Interviewer: The target is an N-acetyltransferase from a Candidatus Bathyarchaeota archaeon: MKRKLSVNVRFAEPKDLDFCVESDYDPVDKIVLKRKVEEEAVILAEVDRKLVGYLRIEYLWLNIPYLSVIGVNEEYQRKGIGTAMIEFLGRHLLKQGHKVLYSSSQANENGVSEIVEFAIR

The starting minibinder is: GINVPALIVFGAYADSLEDAPESVKQAAKDEVDKYSDEEIEEMLRQGEEELKELEELEEKEEKTEEEKRRIRFLKIKLGILDFIIEVIEKFQ

Co-folded model of the target and the binder:
Amino acid sequence: MKRKLSVNVRFAEPKDLDFCVESDYDPVDKIVLKRKVEEEAVILAEVDRKLVGYLRIEYLWLNIPYLSVIGVNEEYQRKGIGTAMIEFLGRHLLKQGHKVLYSSSQANENGVSEIVEFAIR
Amino acid sequence: GINVPALIVFGAYADSLEDAPESVKQAAKDEVDKYSDEEIEEMLRQGEEELKELEELEEKEEKTEEEKRRIRFLKIKLGILDFIIEVIEKFQ
Repeated sequence: MKRKLSVNVRFAEPKDLDFCVESDYDPVDKIVLKRKVEEEAVILAEVDRKLVGYLRIEYLWLNIPYLSVIGVNEEYQRKGIGTAMIEFLGRHLLKQGHKVLYSSSQANENGVSEIVEFAIR
Repeated sequence: GINVPALIVFGAYADSLEDAPESVKQAAKDEVDKYSDEEIEEMLRQGEEELKELEELEEKEEKTEEEKRRIRFLKIKLGILDFIIEVIEKFQ
């Protein structure tokens, strides 16, 4: 068996800011990051109440969503967590009226592959 | 890998608008149609300014880490603007 992990995906809250600072490999000012948390631009994944995944989006050219950072702690990689965060993001963006998300290979080496698989479905 | 923007539509994916499936092109059109002509004109103006900044930064022999990050960001942002322009031109 590999037991299926119970993954909880949610927006970051102010209490999560230290984890966000540690996880963000494309750093922004901590004050800027706090504002992005408040704006629902940061998504986290938890396994057994442990934060293991981090995703941040940007809105460019007024309102174009761009996936800036996505990462999963090494111990938890290849277990569907990145996909879960991307699916949560997709539902969020669709509710906002967006049909388009931009990405680049640097945003997530594994996450770009998962984004492509999600988009093709 | 290469840090090149890619267009993702829920259900489809494309590296460029020209080669994209029609569903992706339509989604891109729907997104661009949200902007007024005035907003598009301002994006184009800002894009020209940012392109000049990118060209100046790229010509420097020595670059700080902050300047390198700015270059990467500008390339992504301007690449997205290029997609927007292609959509506008295709559907005019």

Where do they meet?

Designer: The binder's strand pairs with target Leu101, while its second and third helices gather around target Trp61, Leu62, Ile64 and Tyr102. Every structure and outcome here is an unverified computed prediction. Mutations are all in the binder, and each mutant is compared with the baseline, the best design so far.

Interviewer: Does Val4Asn/Leu7Arg/Asp30Tyr improve binding?

Designer: No, predicted binding stays about the same, so the baseline stands. Tyr30 rests against target Lys99, replacing a salt bridge. The binder shifts and its Ile8 loses backbone pairing with target Leu101, at surprisingly little net cost.

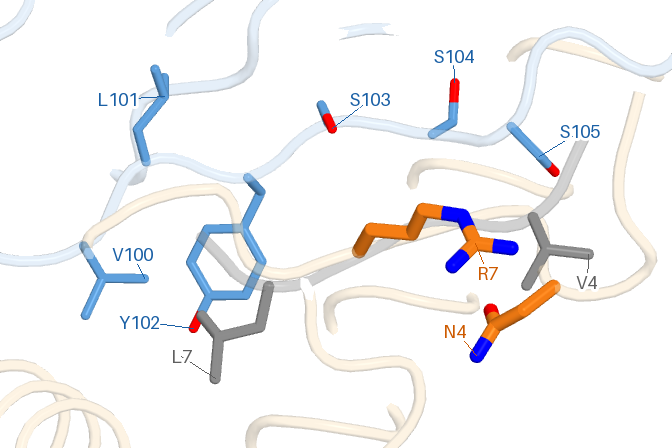
Leu7Arg and Val4Asn beside target Val100 through Ser105, with old side chains gray, new ones orange and target residues blue. Dashes in these pictures mark polar contacts in a single prediction; the discussion ignores those that don't recur across predictions.

Interviewer: Does Ile8Thr/Phe10Gln/Ile80Pro raise, lower or preserve binding?

Designer: It lowers predicted binding sharply. The binder moves, and Thr8 does not pair with target Leu101. Ile80 touched target Trp61, Ile64 and Tyr102, but proline keeps only Tyr102 and may distort the helix.

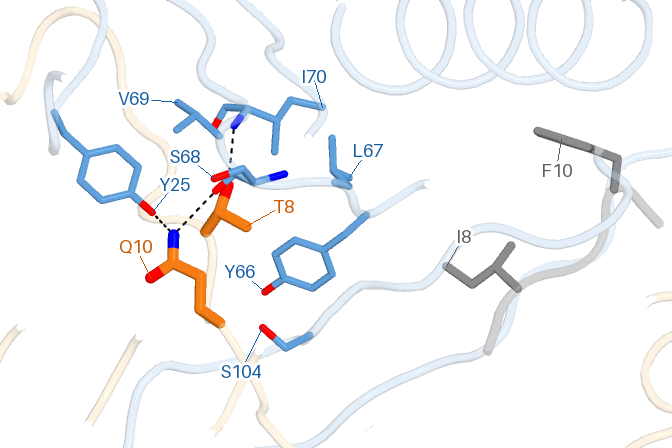
Phe10Gln and Ile8Thr near target Tyr66 and Ser104, with the old binder overlaid on the new pose.

Interviewer: Would Gln46Met/Glu50Lys/Leu81Gln help or hurt?

Designer: Hurt, in the prediction. All three new side chains touch target Trp61, though polar Gln81 may cover its ring less favorably than leucine. Binder Tyr13 also leaves target Val116.

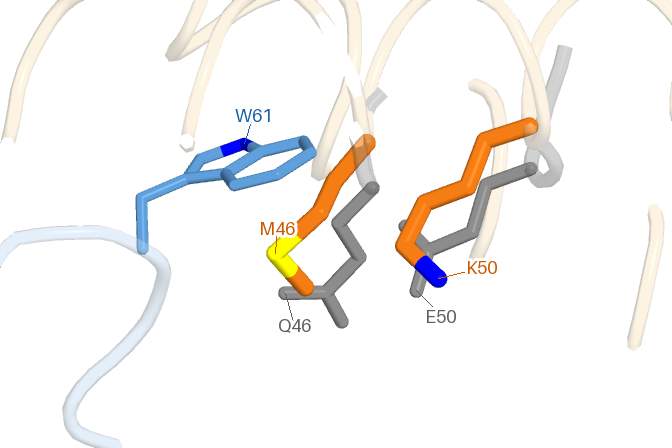
Gln46Met and Glu50Lys beside target Trp61.

Interviewer: Is binding better with Phe73His/Ile80Val/Leu81Val?

Designer: No, it is predicted to be worse. Phe73 lay against target Leu60, which histidine only grazes. The valines keep their predecessors' partners, including target Trp61, but offer less hydrophobic surface and suit helices less well.

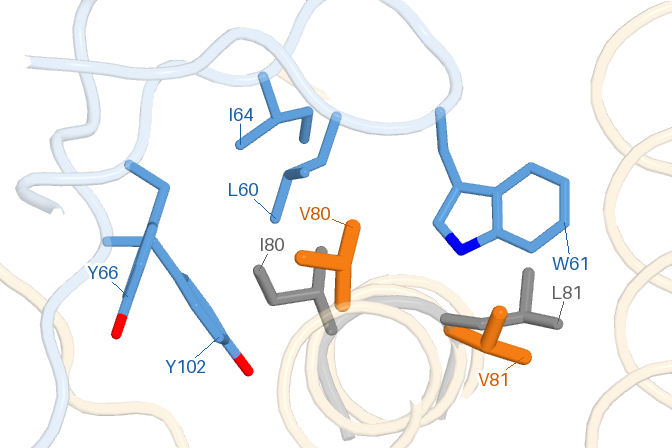
Ile80Val and Leu81Val among target Leu60, Trp61, Ile64 and Tyr102.

Interviewer: Which way does Phe10Tyr/Ala12Lys/Glu50Arg move binding?

Designer: Down, the model says. Tyr10 gains target Tyr102, but binder Phe83 loses it. Arg50 and binder Gln46 both leave target Trp61, so thinner aromatic packing may be responsible.

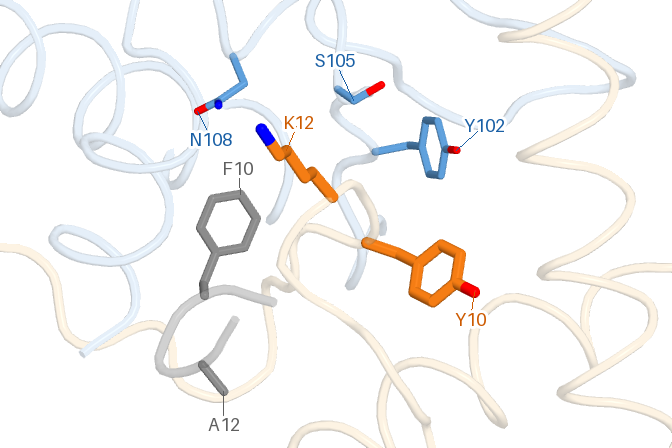
Phe10Tyr and Ala12Lys near target Tyr102, Ser105 and Asn108, with the old binder overlaid on the new pose.

Interviewer: Would Ala14Ser/Lys34Gln/Gln46Met help or hurt?

Designer: It is predicted to help, and becomes the baseline. Ser14 makes no steady contact, Gln34 keeps the hydrogen bond to target Gly97's backbone, and Met46 stays on target Trp61. The binder shifts, however, settling its Pro5 against target Gly90, Lys99 and Val100, and its strand now pairs as far as target Ser105. That may explain the gain, though no single mutation can be credited.

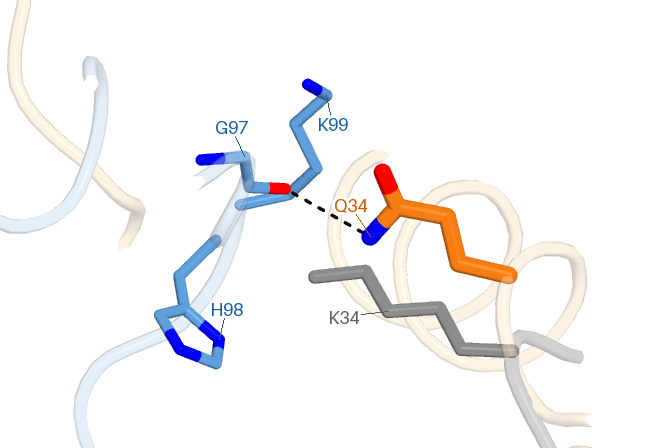
Lys34Gln beside target Gly97, His98 and Lys99.

Interviewer: Does Leu7Met/Val9Ile/Phe83Trp strengthen binding?

Designer: No, predicted binding weakens. Trp83 stays on target Tyr102 and Met7 gains neighbors, but Ile9 trades target Ser103 through Ser105 for Leu101. The strand seems to have slipped out of its earlier alignment.

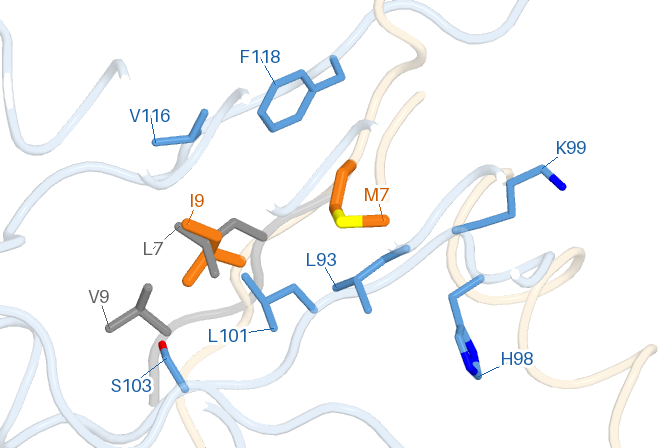
Leu7Met and Val9Ile near target Leu93, Leu101 and Phe118, with the old binder overlaid on the new pose.

Interviewer: Does Val4Pro/Tyr35Phe/Met43Gln raise, lower or preserve binding?

Designer: It lowers it greatly in the model. The binder shifts, Pro4 loses valine's contact with target Gly90, and Phe35 moves from target Ile64 to Leu62. Gln43 still meets target Trp61, but puts a polar amide on a greasy patch, probably a poor match.

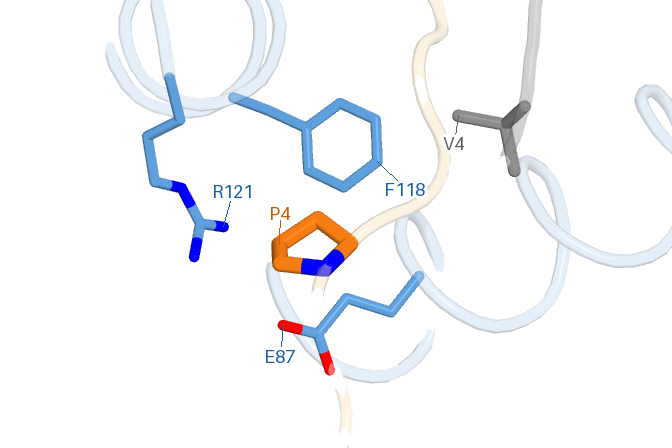
Val4Pro near target Glu87, Phe118 and Arg121, with the old binder overlaid on the new pose.

Interviewer: What would Ile8Tyr/Met43Asp/Lys77Leu do to the interaction?

Designer: Hurt it badly, by prediction. Ile8 paired with target Leu101 and Ser103, whereas Tyr8 pairs with Lys99 and Leu101, suggesting a slipped strand. Leu77 keeps lysine's partners, but Asp43 brings a charge against target Trp61 and Leu62, which is probably costly.

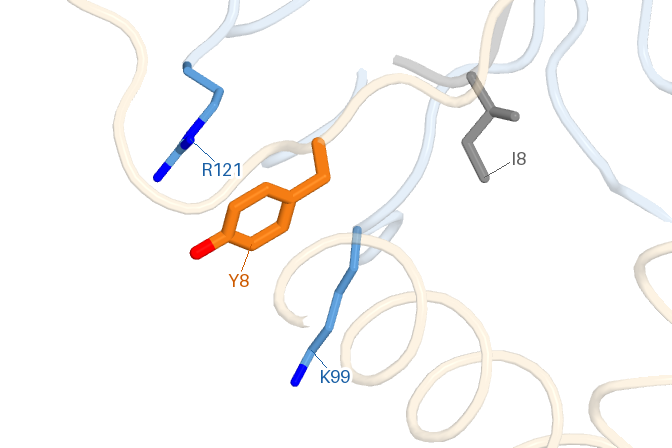
Ile8Tyr near target Lys99 and Arg121, with the old binder overlaid on the new pose.

Interviewer: Does Ala27Asn/Glu31Leu/Met46Tyr make it bind better?

Designer: No, the prediction is far worse, and the model cannot place the binder reliably. Leucine cannot reproduce Glu31's side-chain hydrogen bonds to target His98 and Lys99, and Tyr46 might crowd target Trp61, but without a dependable structure these are guesses.

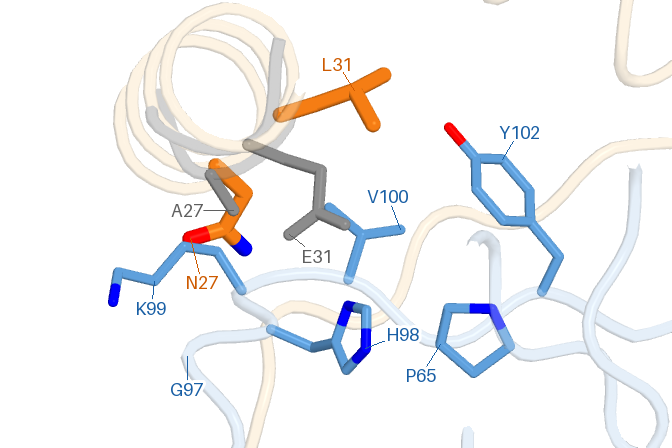
Glu31Leu and Ala27Asn near target His98, Lys99 and Val100, with the mutant overlaid on the earlier pose.

Interviewer: Does Pro5Asp/Phe10Leu/Gln34Lys raise, lower or preserve binding?

Designer: It roughly preserves predicted binding, and the baseline stays. Lys34 still bonds to target Gly97. Asp5 gives up proline's packing around target Leu93 and Leu94, and Leu10 merely brushes target Ser103, where phenylalanine paired. The contacts don't explain why this is tolerated.

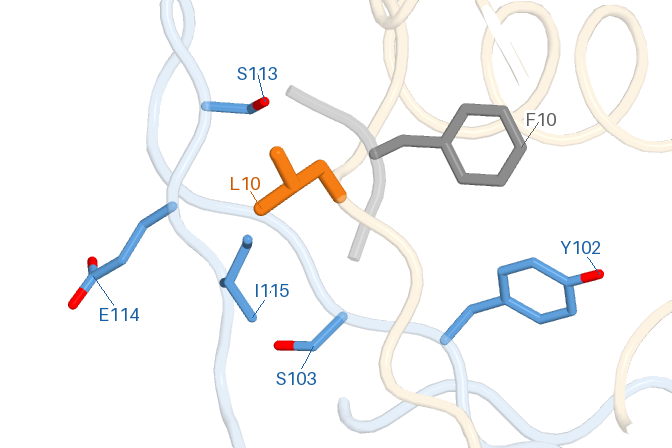
Phe10Leu near target Tyr102, Ser103 and Ile115.

Interviewer: Would Leu17Phe/Val32Ala/Lys90Tyr help or hurt?

Designer: Help, says the model, so these mutations join the baseline. None of the three positions touches the target steadily, before or after. Yet binder Tyr35 gains packing on target Leu62 and Asn63, and a hydrogen bond to Asn63's backbone. Perhaps changes within the binder reposition that loop.

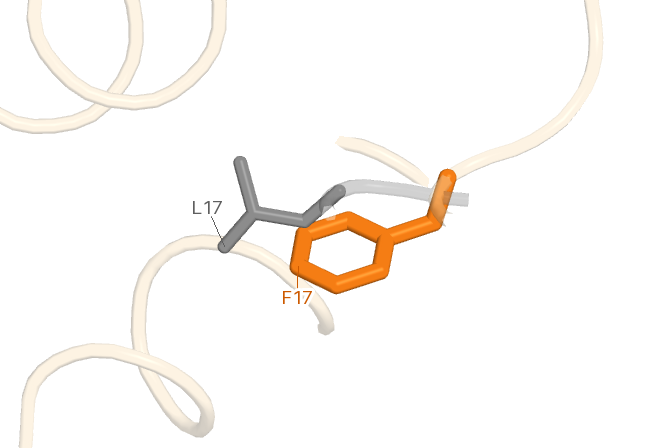
Leu17Phe, with no target residue close enough to draw.

Interviewer: Does Ala6Gln/Glu39Arg/Met46Lys improve binding?

Designer: No, predicted binding falls. As the binder shifts, Gln6 loses alanine's backbone pairing with target Lys99 and Leu101. Arg39 moves from target Leu62 to Asn63, and Lys46 hardly reaches target Trp61. Both the strand and the hydrophobic patch appear to loosen.

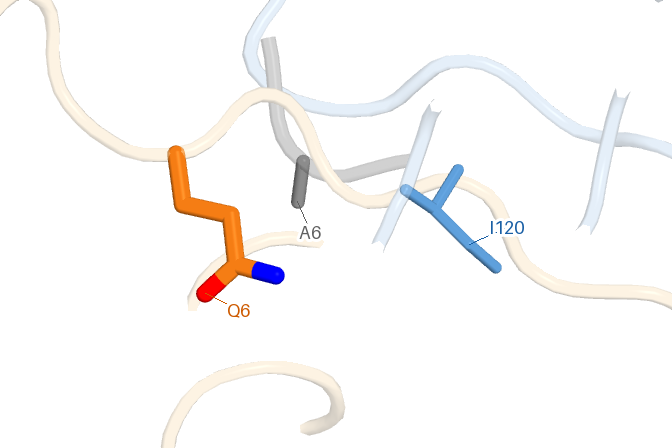
Ala6Gln near target Ile120, with the old binder overlaid on the new pose.

Interviewer: Which way does Asn3Pro/Ala28Ser/Arg72Thr move binding?

Designer: Down, as modelled. Positions 3 and 28 had only glancing contacts, but short Thr72 loses arginine's reach to target Gln106. Binder Tyr35 also loses target Leu62 and its bond to Asn63, which may contribute.

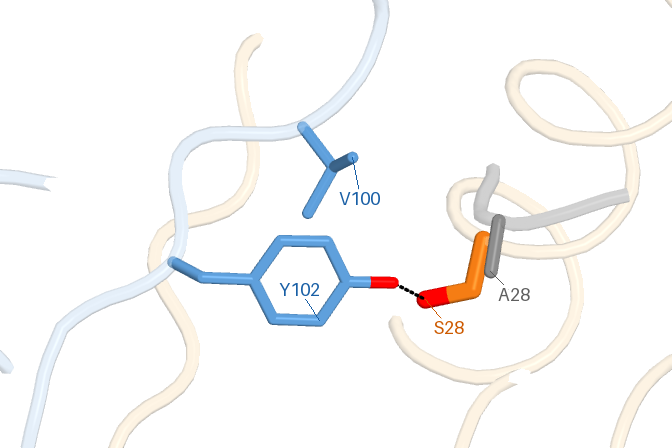
Ala28Ser beside target Val100 and Tyr102.

Interviewer: Would Phe10Thr/Arg69His/Lys77Asn help or hurt?

Designer: It is expected to hurt severely. Thr10 still pairs with target Ser103 but loses Tyr102 and Ser105. His69 reduces a salt bridge with target Asp26 to a hydrogen bond. Asn77 hydrogen-bonds to target Trp61 but leaves Leu60. The new polar bonds apparently cannot repay the lost packing.

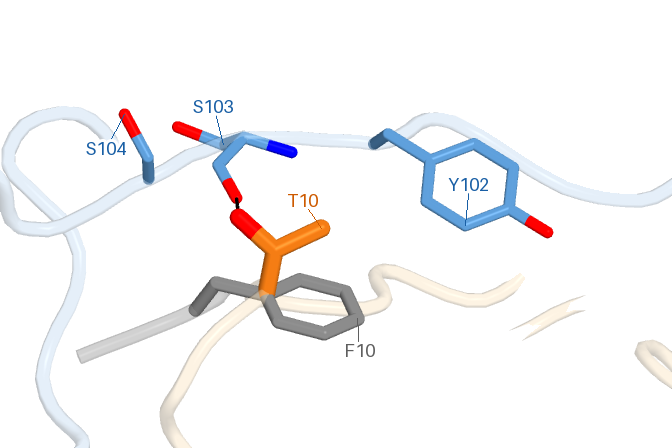
Phe10Thr beside target Tyr102, Ser103 and Ser104.

Interviewer: Is binding better with Ile2Leu/Phe10Asp/Phe83Pro?

Designer: No, it is predicted to be much worse. Leu2 settles on target Glu87 and Phe118, and Asp10 hydrogen-bonds to target Ser105. However, target Tyr102 loses both phenylalanines, a plausible cause, and Pro83 may also disrupt its helix.

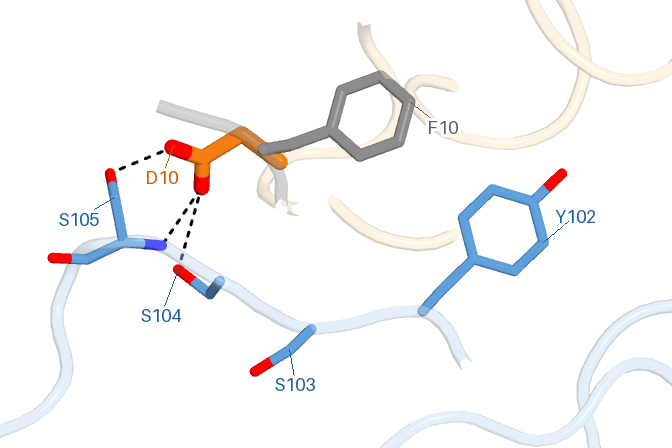
Phe10Asp beside target Tyr102 through Ser105.

Interviewer: Which design comes out best?

Designer: The one carrying Ala14Ser/Lys34Gln/Gln46Met and Leu17Phe/Val32Ala/Lys90Tyr. It is predicted to bind better than the start, with a confidently modelled interface: GINVPALIVFGAYSDSFEDAPESVKQAAKDEADQYSDEEIEEMLRMGEEELKELEELEEKEEKTEEEKRRIRFLKIKLGILDFIIEVIEYFQ

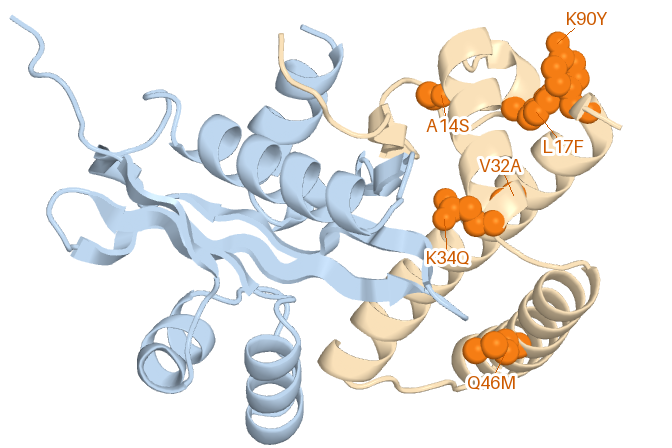
The final complex, with the target pale blue, the binder pale orange and side chains that differ from the start as orange spheres.

Interviewer: What does this target want from a binder?

Designer: The predictions favor a strand, binder Ala6 through Phe10, paired along target Lys99 through Ser105, with small Ala6 and hydrophobic residues after it. They favor hydrophobic cover for target Leu60, Trp61, Leu62, Ile64 and Tyr102, supplied by binder Met43, Met46, Phe73, Ile80, Leu81, Phe83, Ile84 and the long chain of Lys77. Around that, binder Glu31 and Tyr35 provide hydrogen bonds, Arg69 a salt bridge to target Asp26, and Arg72 the reach to target Gln106. Binder positions 5 and 34 seem more forgiving, and position 10 can take leucine.

They disfavor a slipped strand, prolines in the third helix, and shortened or polar replacements on the hydrophobic patch. Since the mutations came in groups, these preferences are inferences about each position.